Nanobody substitutions against a Shewanella orphan protein

The target is an orphan protein from Shewanella, or possibly one domain of it: MMKNDINTVLIPKLISTAHKLRLGQEADGSSDFGECIVLITTILPELQNTKAMMTLFRHMLATQERHDWLALADCLEYELPLQLQQQATDQI

The starting nanobody, numbered sequentially rather than by an antibody scheme: QLQLVESGGGLVQAGGSLRLSCTASGSNYQMGWFRQGPGKEREFVAVIIPVLGLAYYVDSVKGRFTISRDNAKNTLYLQMNSLKSEDTAVYYCAAVRAGYLGTLYWGKGTRVTVSS

Backbone model:
Amino acid sequence: MMKNDINTVLIPKLISTAHKLRLGQEADGSSDFGECIVLITTILPELQNTKAMMTLFRHMLATQERHDWLALADCLEYELPLQLQQQATDQI
Amino acid sequence: QLQLVESGGGLVQAGGSLRLSCTASGSNYQMGWFRQGPGKEREFVAVIIPVLGLAYYVDSVKGRFTISRDNAKNTLYLQMNSLKSEDTAVYYCAAVRAGYLGTLYWGKGTRVTVSS
Repeated sequence: MMKNDINTVLIPKLISTAHKLRLGQEADGSSDFGECIVLITTILPELQNTKAMMTLFRHMLATQERHDWLALADCLEYELPLQLQQQATDQI
Repeated sequence: QLQLVESGGGLVQAGGSLRLSCTASGSNYQMGWFRQGPGKEREFVAVIIPVLGLAYYVDSVKGRFTISRDNAKNTLYLQMNSLKSEDTAVYYCAAVRAGYLGTLYWGKGTRVTVSS
């Protein structure tokens, strides 16, 4: 597994998705979010102390379900990258 | 290289059922279902999240679709019940190697047409 891909692959995709949502490109942003879900779920089992991450992930899915696109964008751009970077550092 | 083969699509009347399969050519892939309706962007449908002990679905299919997986066969399933005309789409399997981040691999898709 390439641990640094969180910073070089996943986080840029999360931020790009968030920007589409903030720009009102909700169809494109929602489509990209689905791809983010698959990527996030592939690394969840390998993260340490995942309680906070799982709580954030469940919250993020709820914002998508209720179409709260700006709340979802905040999770994708700020909250999730912070947690992911913390998890990647802890696993080194 | 990874190959994904979807199957099980077809023409079905509204209210009917179909079961889709996606078989991966190798093991240890995180997989999910997407679909693309006529004139629409591809959208997420379902994924299994093993660490949470649950499956996650787009709201429009909750209660009607069930995702499942046979790890011994490297096969992801989508049981689609109570089909509606808005479920008409090409259904795609997406995959990425478990524990790795990268570009998603996509199958060729299987067409589902729901007639009223």

All structures and effects here come from comparing computed predictions, and none is measured.

Mutant 1. Think of T103->F as a large downgrade to predicted binding. T103 makes no steady contact with the target in the starting design, and with phenylalanine there the nanobody can no longer be placed with confidence. That leaves no reliable contacts to explain the loss. The starting design remains the running best.

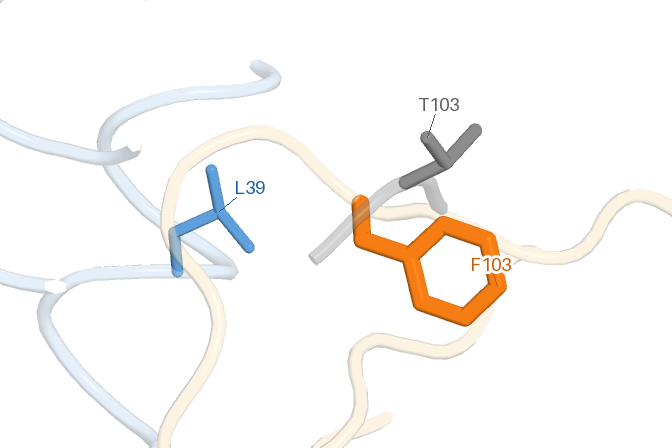
T103->F is laid onto the earlier pose near target L39, with the old side chain gray, the new one orange and the target blue. Here and below, any dashes link polar atoms that lie close in one sampled model; a bond that most other predictions lack is treated as absent in the text.

Mutant 2. With Y100->R, the binder is predicted to be about on par with the running best. The tyrosine only grazes target T42, while the arginine lies against target M1. Trading one peripheral contact for another seems to matter little, and Y100 stays.

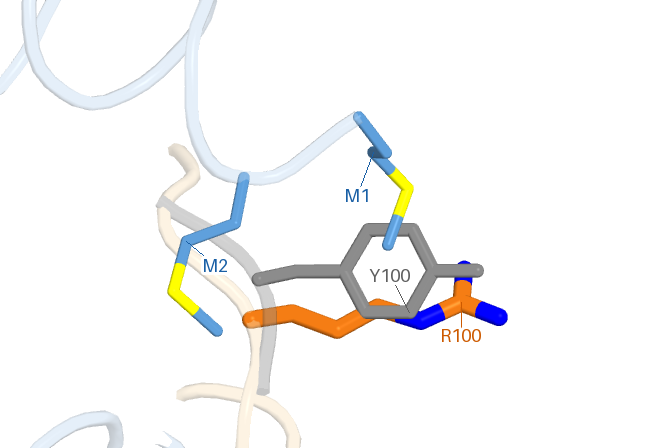
Y100->R is shown with target M1 and M2.

Mutant 3. After L54->Q, the modelled complex stays about as strong as before. Neither side chain holds a steady contact, which probably explains why a polar amide can replace the leucine. Binder L104 loses its contact with target L39 at no evident cost. The substitution is not kept.

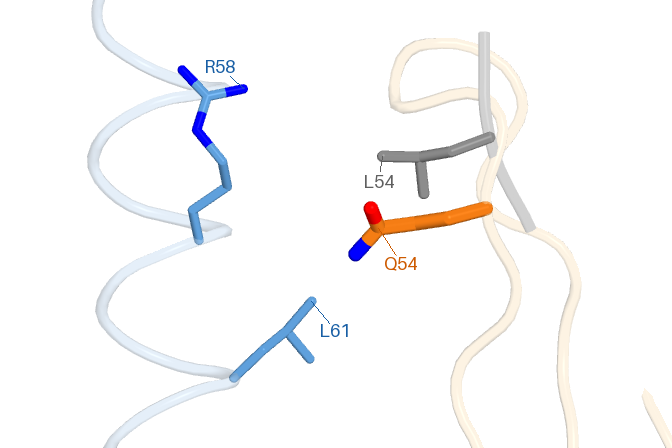
L54->Q is shown with target R58 and L61.

Mutant 4. Set against the running best, G99->N roughly matches it in predicted binding. Glycine hydrogen-bonds to target T42 through its backbone, including a main-chain to main-chain bond, and asparagine preserves this arrangement. The interaction apparently does not need glycine's flexibility, but with nothing gained, G99 stays.

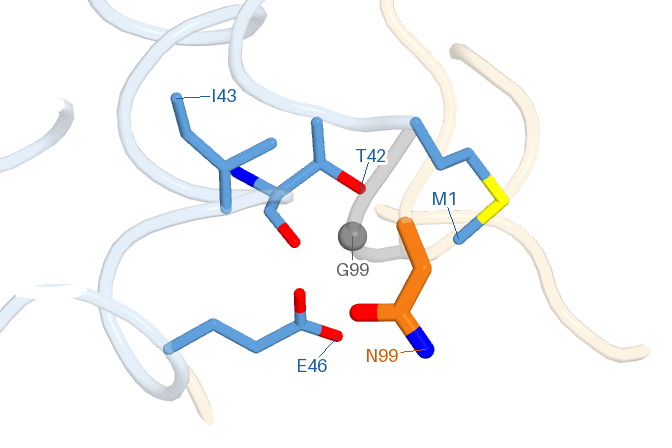
G99->N is shown with target T42, I43 and E46.

Mutant 5. For Q30->N, the model expects binding to hold. Glutamine hydrogen-bonds to target T41 and rests against T41 and T42. The shorter amide keeps a bond to T41, adds one to its backbone and still touches T42, while binder V96 moves from target L39 to V38. Either amide seems to suit these threonines, and Q30 is retained.

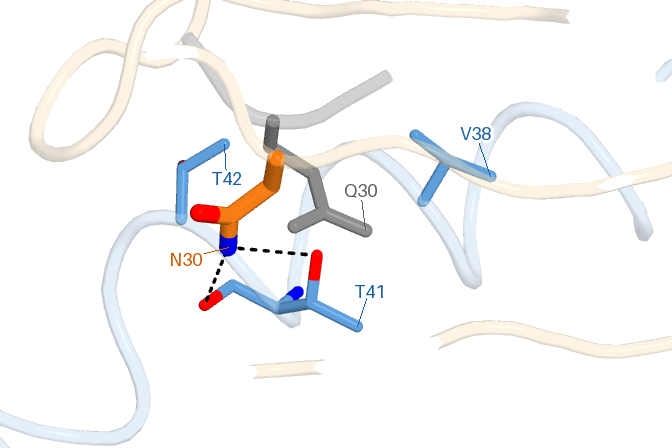
Q30->N is shown with target V38, T41 and T42.

Mutant 6. Think of L52->K with G102->K as neutral for predicted binding. K52 gives up the leucine's contact with target M54, and K102 only brushes target L39, as the glycine did. Both lysines can presumably keep their charges in solvent, and the M54 contact looks dispensable in this setting. Neither is carried forward.

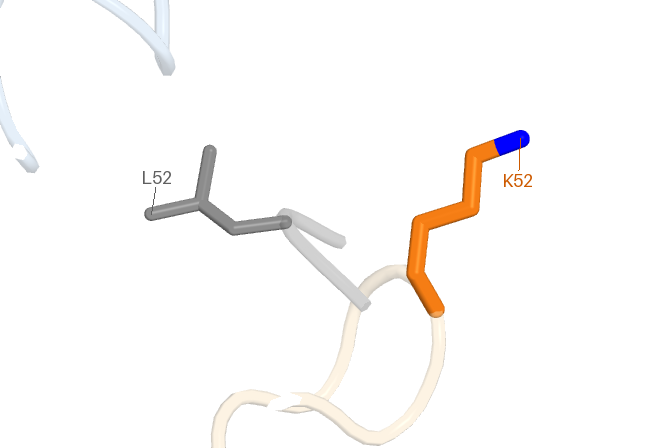
L52->K is shown with the old binder laid onto the new pose and no target residue close enough to draw.

Mutant 7. With Y56->N and A98->I, predicted affinity is level with the running best. Y56 lies against target I37 and L61; asparagine keeps I37, loses L61 and hydrogen-bonds to Q64. I98, like alanine, scarcely reaches target T42. Elsewhere, binder V47 and I49 replace F44 on target I37, while some packing on target T41 and P45 is lost. The gains and losses may cancel, and the pair is set aside.

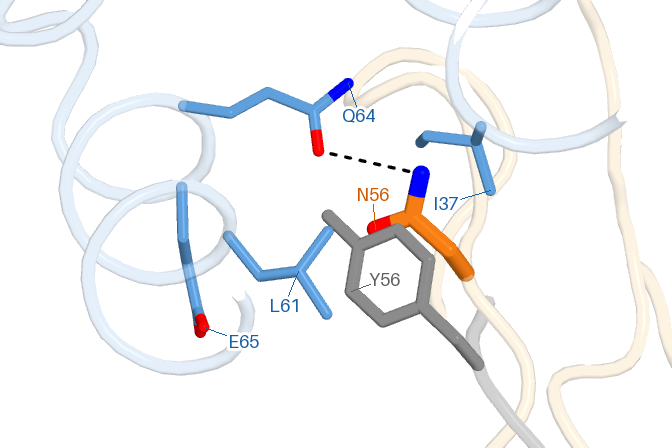
Y56->N is shown with target I37, L61 and Q64.

Mutant 8. After Y100->F and L101->S, the complex is predicted to keep its strength. L101 sits in a largely hydrophobic patch made of target D5, I6, V9, L10, L39 and I43, and serine retains only a glancing contact with D5. However, the pose shifts, and F100 settles onto target D5, V9, L39 and I43. The ring appears to stand in for the leucine, suggesting that either position can cover this patch. The running best is unchanged.

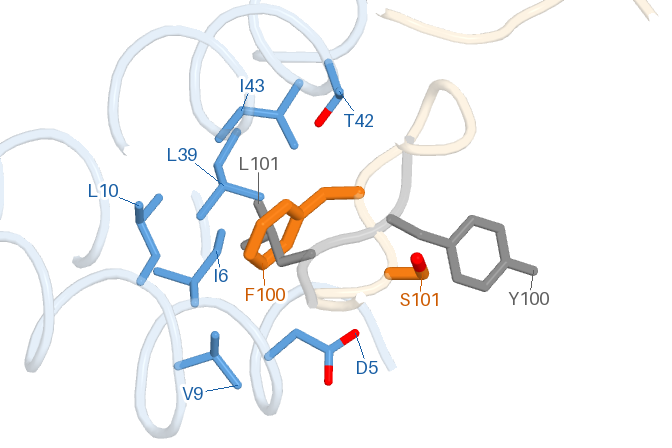
Y100->F and L101->S are shown with target D5, V9, L39 and I43.

Mutant 9. The pair A98->V and G99->K about equals the running best in the prediction. V98 still only skims target T42. K99 keeps the main-chain to main-chain bond with T42, loses the other hydrogen bond and lies against target E46 without forming a salt bridge. Position 99 again appears to work mainly through its backbone. Neither substitution is kept.

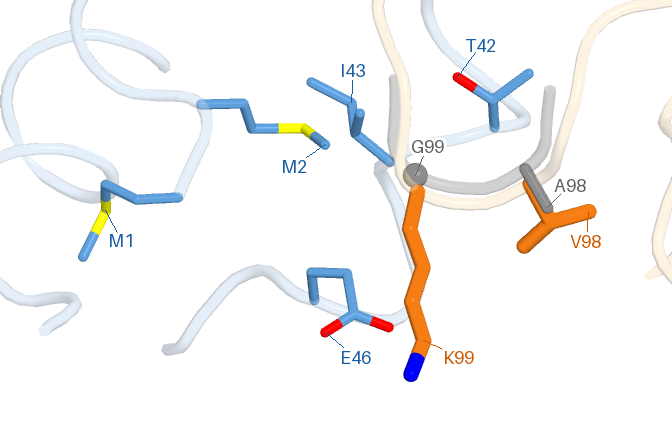
A98->V and G99->K are shown with target T42, I43 and E46.

Mutant 10. For A98->Y, the model expects binding to rise. Alanine hardly reaches target T42, whereas tyrosine packs against both T41 and T42. A broad ring plausibly covers helix surface that valine and isoleucine, each tried with a second substitution, did not. The surroundings adjust too: binder F44 gains packing and a backbone hydrogen bond with target S31, binder Q30 shifts its packing from target T41 to V38, and binder F34 leaves target G34 and V38. This mutant becomes the running best.

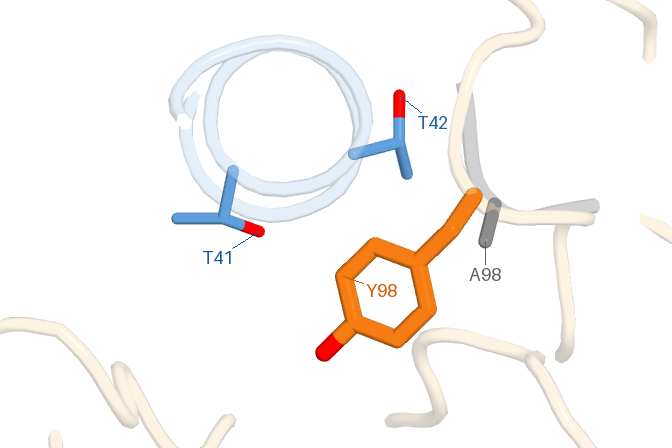
A98->Y is shown with target T41 and T42.

Mutant 11. Think of Q30->A with L52->Y as a large downgrade to expected binding. Alanine touches target T41 but loses the glutamine's hydrogen bond to it, along with the packing on V38 and T42. In the running best, L52 rests on target M54, F57 and R58; tyrosine exchanges R58 for L44 and M53. Binder I49 and V51 also lose target T41 and M54, respectively. The missing bond, the bulkier ring or both could be responsible, and both substitutions are dropped.

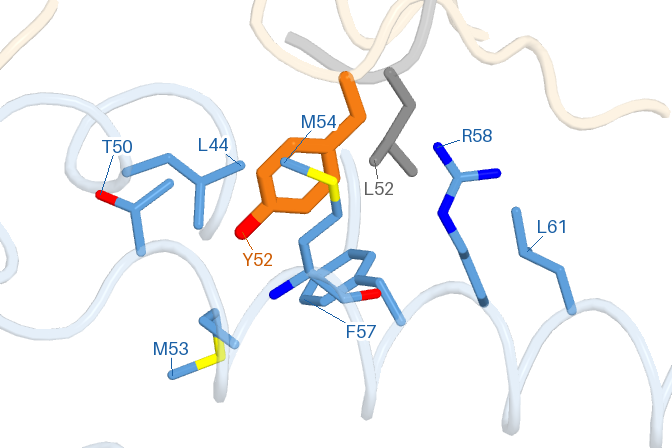
L52->Y is shown with target L44, M53, M54, F57 and R58.

Mutant 12. With V47->L and L54->E, the binder is predicted to be far looser than the running best. V47 sits on target I37 and V38, but leucine meets T41 instead. E54 loses the leucine's faint contact with target L61. Binder F44, I49 and Y56 each give up some packing as well. The longer side chain at 47 may disturb a close fit, although the new charge cannot be ruled out. Neither is retained.

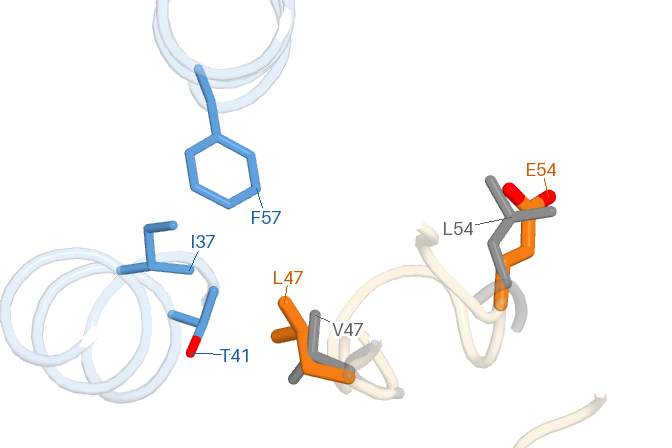
V47->L and L54->E are shown with target I37, T41 and F57, with the old binder laid onto the new pose.

Mutant 13. Owing to L54->I and L101->K, the modelled complex weakens sharply. Position 54 grazes target L61 with either side chain. K101, however, abandons target I6, L10, L39 and I43 and only just reaches D5, while binder Y100 loses a backbone hydrogen bond to target T42. Uncovering the hydrophobic patch is the likelier cause, since no neighbor fills in as F100 did in mutant 8, but the substitutions are not tested separately. The pair is discarded.

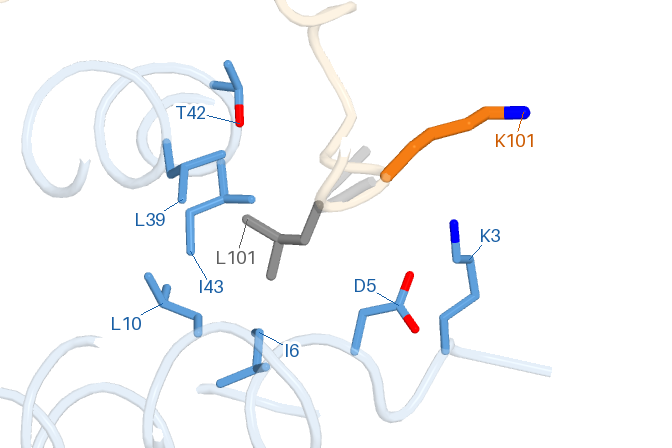
L101->K is shown with target D5, I6, L10, L39 and I43.

Mutant 14. In computed binding, Y100->N roughly matches the running best. Asparagine loses the ring's contact with target M1 but keeps the backbone hydrogen bond to T42, and binder L52 slips off target M54. With L101 in place, the side chain at 100 seems to contribute little here. Y100 stays.

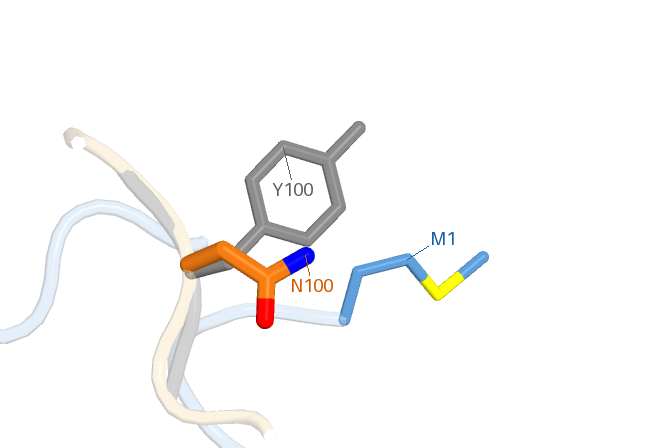
Y100->N is shown with target M1.

Mutant 15. For T103->F, now in the design carrying Y98, the model expects binding to fall steeply. As before, the threonine has no stable contact and the mutant yields no trustworthy pose, so contacts cannot account for the result. The running best stands.

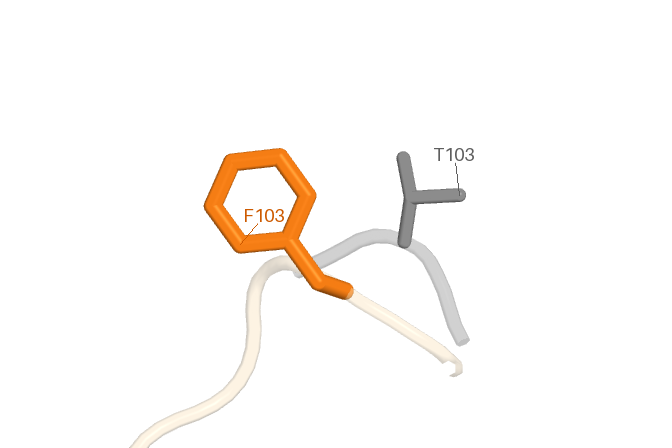
T103->F is laid onto the earlier pose, with no target residue close enough to draw.

Mutant 16. Think of Q30->H with L101->M as a downgrade to predicted binding. Histidine lies against target V38, T41 and T42 but lacks the hydrogen bond to T41, and binder I49 also loses touch with that threonine. Methionine still covers the hydrophobic patch, exchanging target I6 for V9 and adding a backbone hydrogen bond to D5. This points tentatively to position 30, though the more flexible methionine may carry its own cost. Neither is kept.

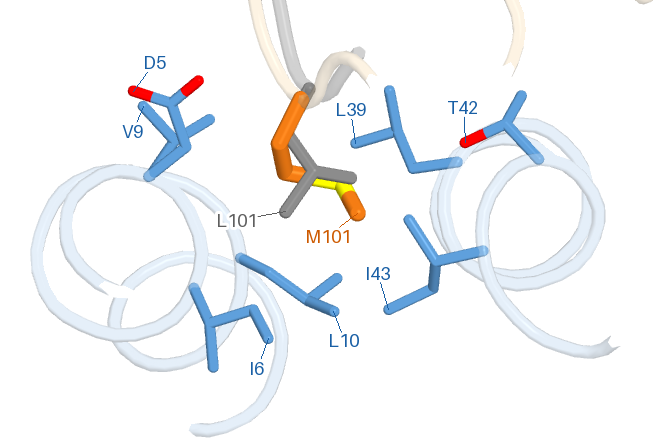
L101->M is shown with target D5, I6, V9, L10, L39 and I43.

Mutant 17. With G102->E and T103->F, the binder is predicted to be tighter than the running best. F103 now lies on target V38 and L39, a nonpolar surface that the threonine did not engage. E102, like glycine, merely brushes L39. The glutamate is the only difference from mutant 15, yet its contacts do not explain why the ring is now accommodated. Replacing glycine may restrain the loop in a suitable shape. Both substitutions enter the running best.

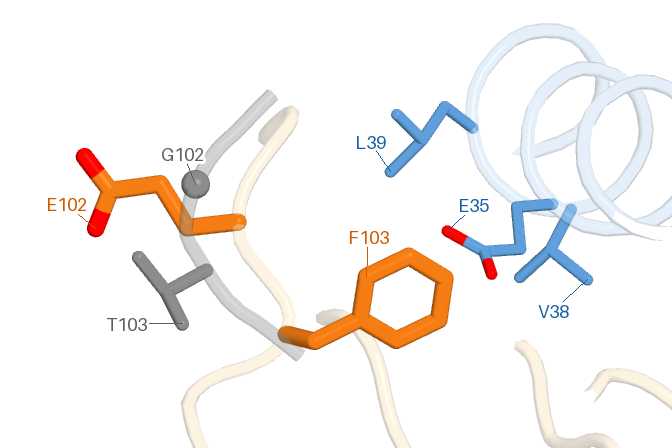
G102->E and T103->F are shown with target E35, V38 and L39.

Mutant 18. Owing to N28->D and Y100->N, the predicted complex weakens greatly. Position 28 has no steady contact in either form. N100 loses the backbone hydrogen bond to target T42 and only grazes D5. Farther away, binder D59 and K62 lose their hydrogen bonds to target Q64, and D59 approaches the like charge of target E65. Y100->N was neutral in mutant 14, which casts suspicion on D28, but the loop has since acquired E102 and F103, so either substitution could contribute. Both are dropped.

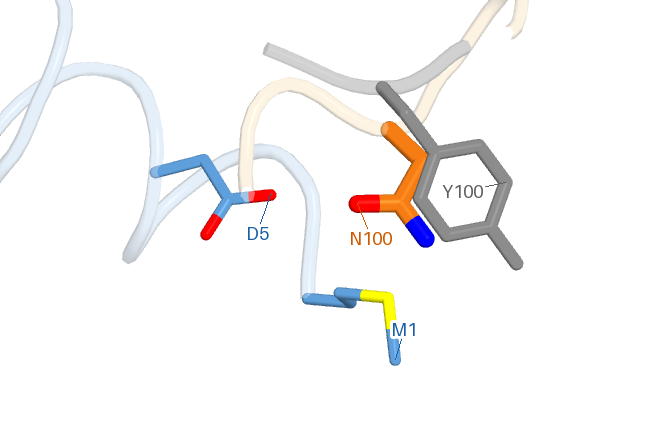
Y100->N is shown with target M1 and D5.

The best design overall is mutant 17, which carries A98->Y, G102->E and T103->F, has a confidently modelled interface and is predicted to bind far better than the start: QLQLVESGGGLVQAGGSLRLSCTASGSNYQMGWFRQGPGKEREFVAVIIPVLGLAYYVDSVKGRFTISRDNAKNTLYLQMNSLKSEDTAVYYCAAVRYGYLEFLYWGKGTRVTVSS

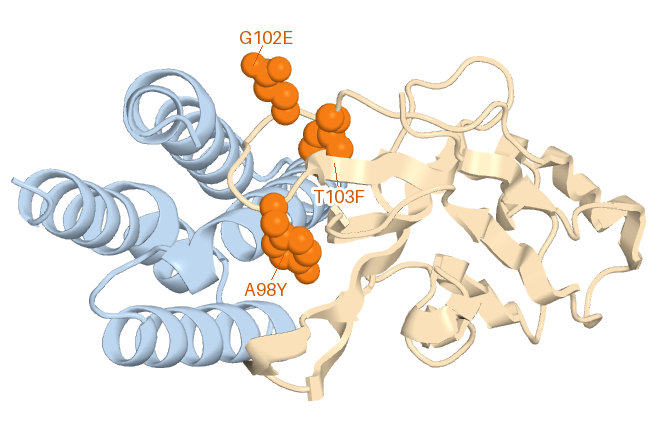
The whole final complex is shown with the target pale blue, the binder pale orange and the side chains that differ from the start as orange spheres.

The predictions favor a binder that covers the target helix from S30 to I43, and the surfaces flanking it, with nonpolar side chains. Leucine at binder 101 fills the patch around target I6, L10, L39 and I43, although phenylalanine at 100 can apparently substitute. Tyrosine at 98 reaches target T42, and phenylalanine at 103 covers target V38 and L39 when accompanied by E102. Binder V47, I49, V51, L52 and Y56 extend the packing across target I37, M54, F57 and L61.

The favored polar contacts are an amide at binder 30 bonding to target T41, the backbone of binder 99 and 100 bonding to target T42, and binder D59 and K62 engaging target Q64, with a salt bridge from K62 to target E65. The side chains at 54, 99 and 100 tolerate the single substitutions tried, without predicted gain.

The predictions argue most directly against F103 with glycine still at 102. On the weaker evidence of paired substitutions, they also disfavor lysine at 101 with the patch left bare, loss of the amide at 30, extra bulk at 47 or 52, and acidic residues at 28 or 54.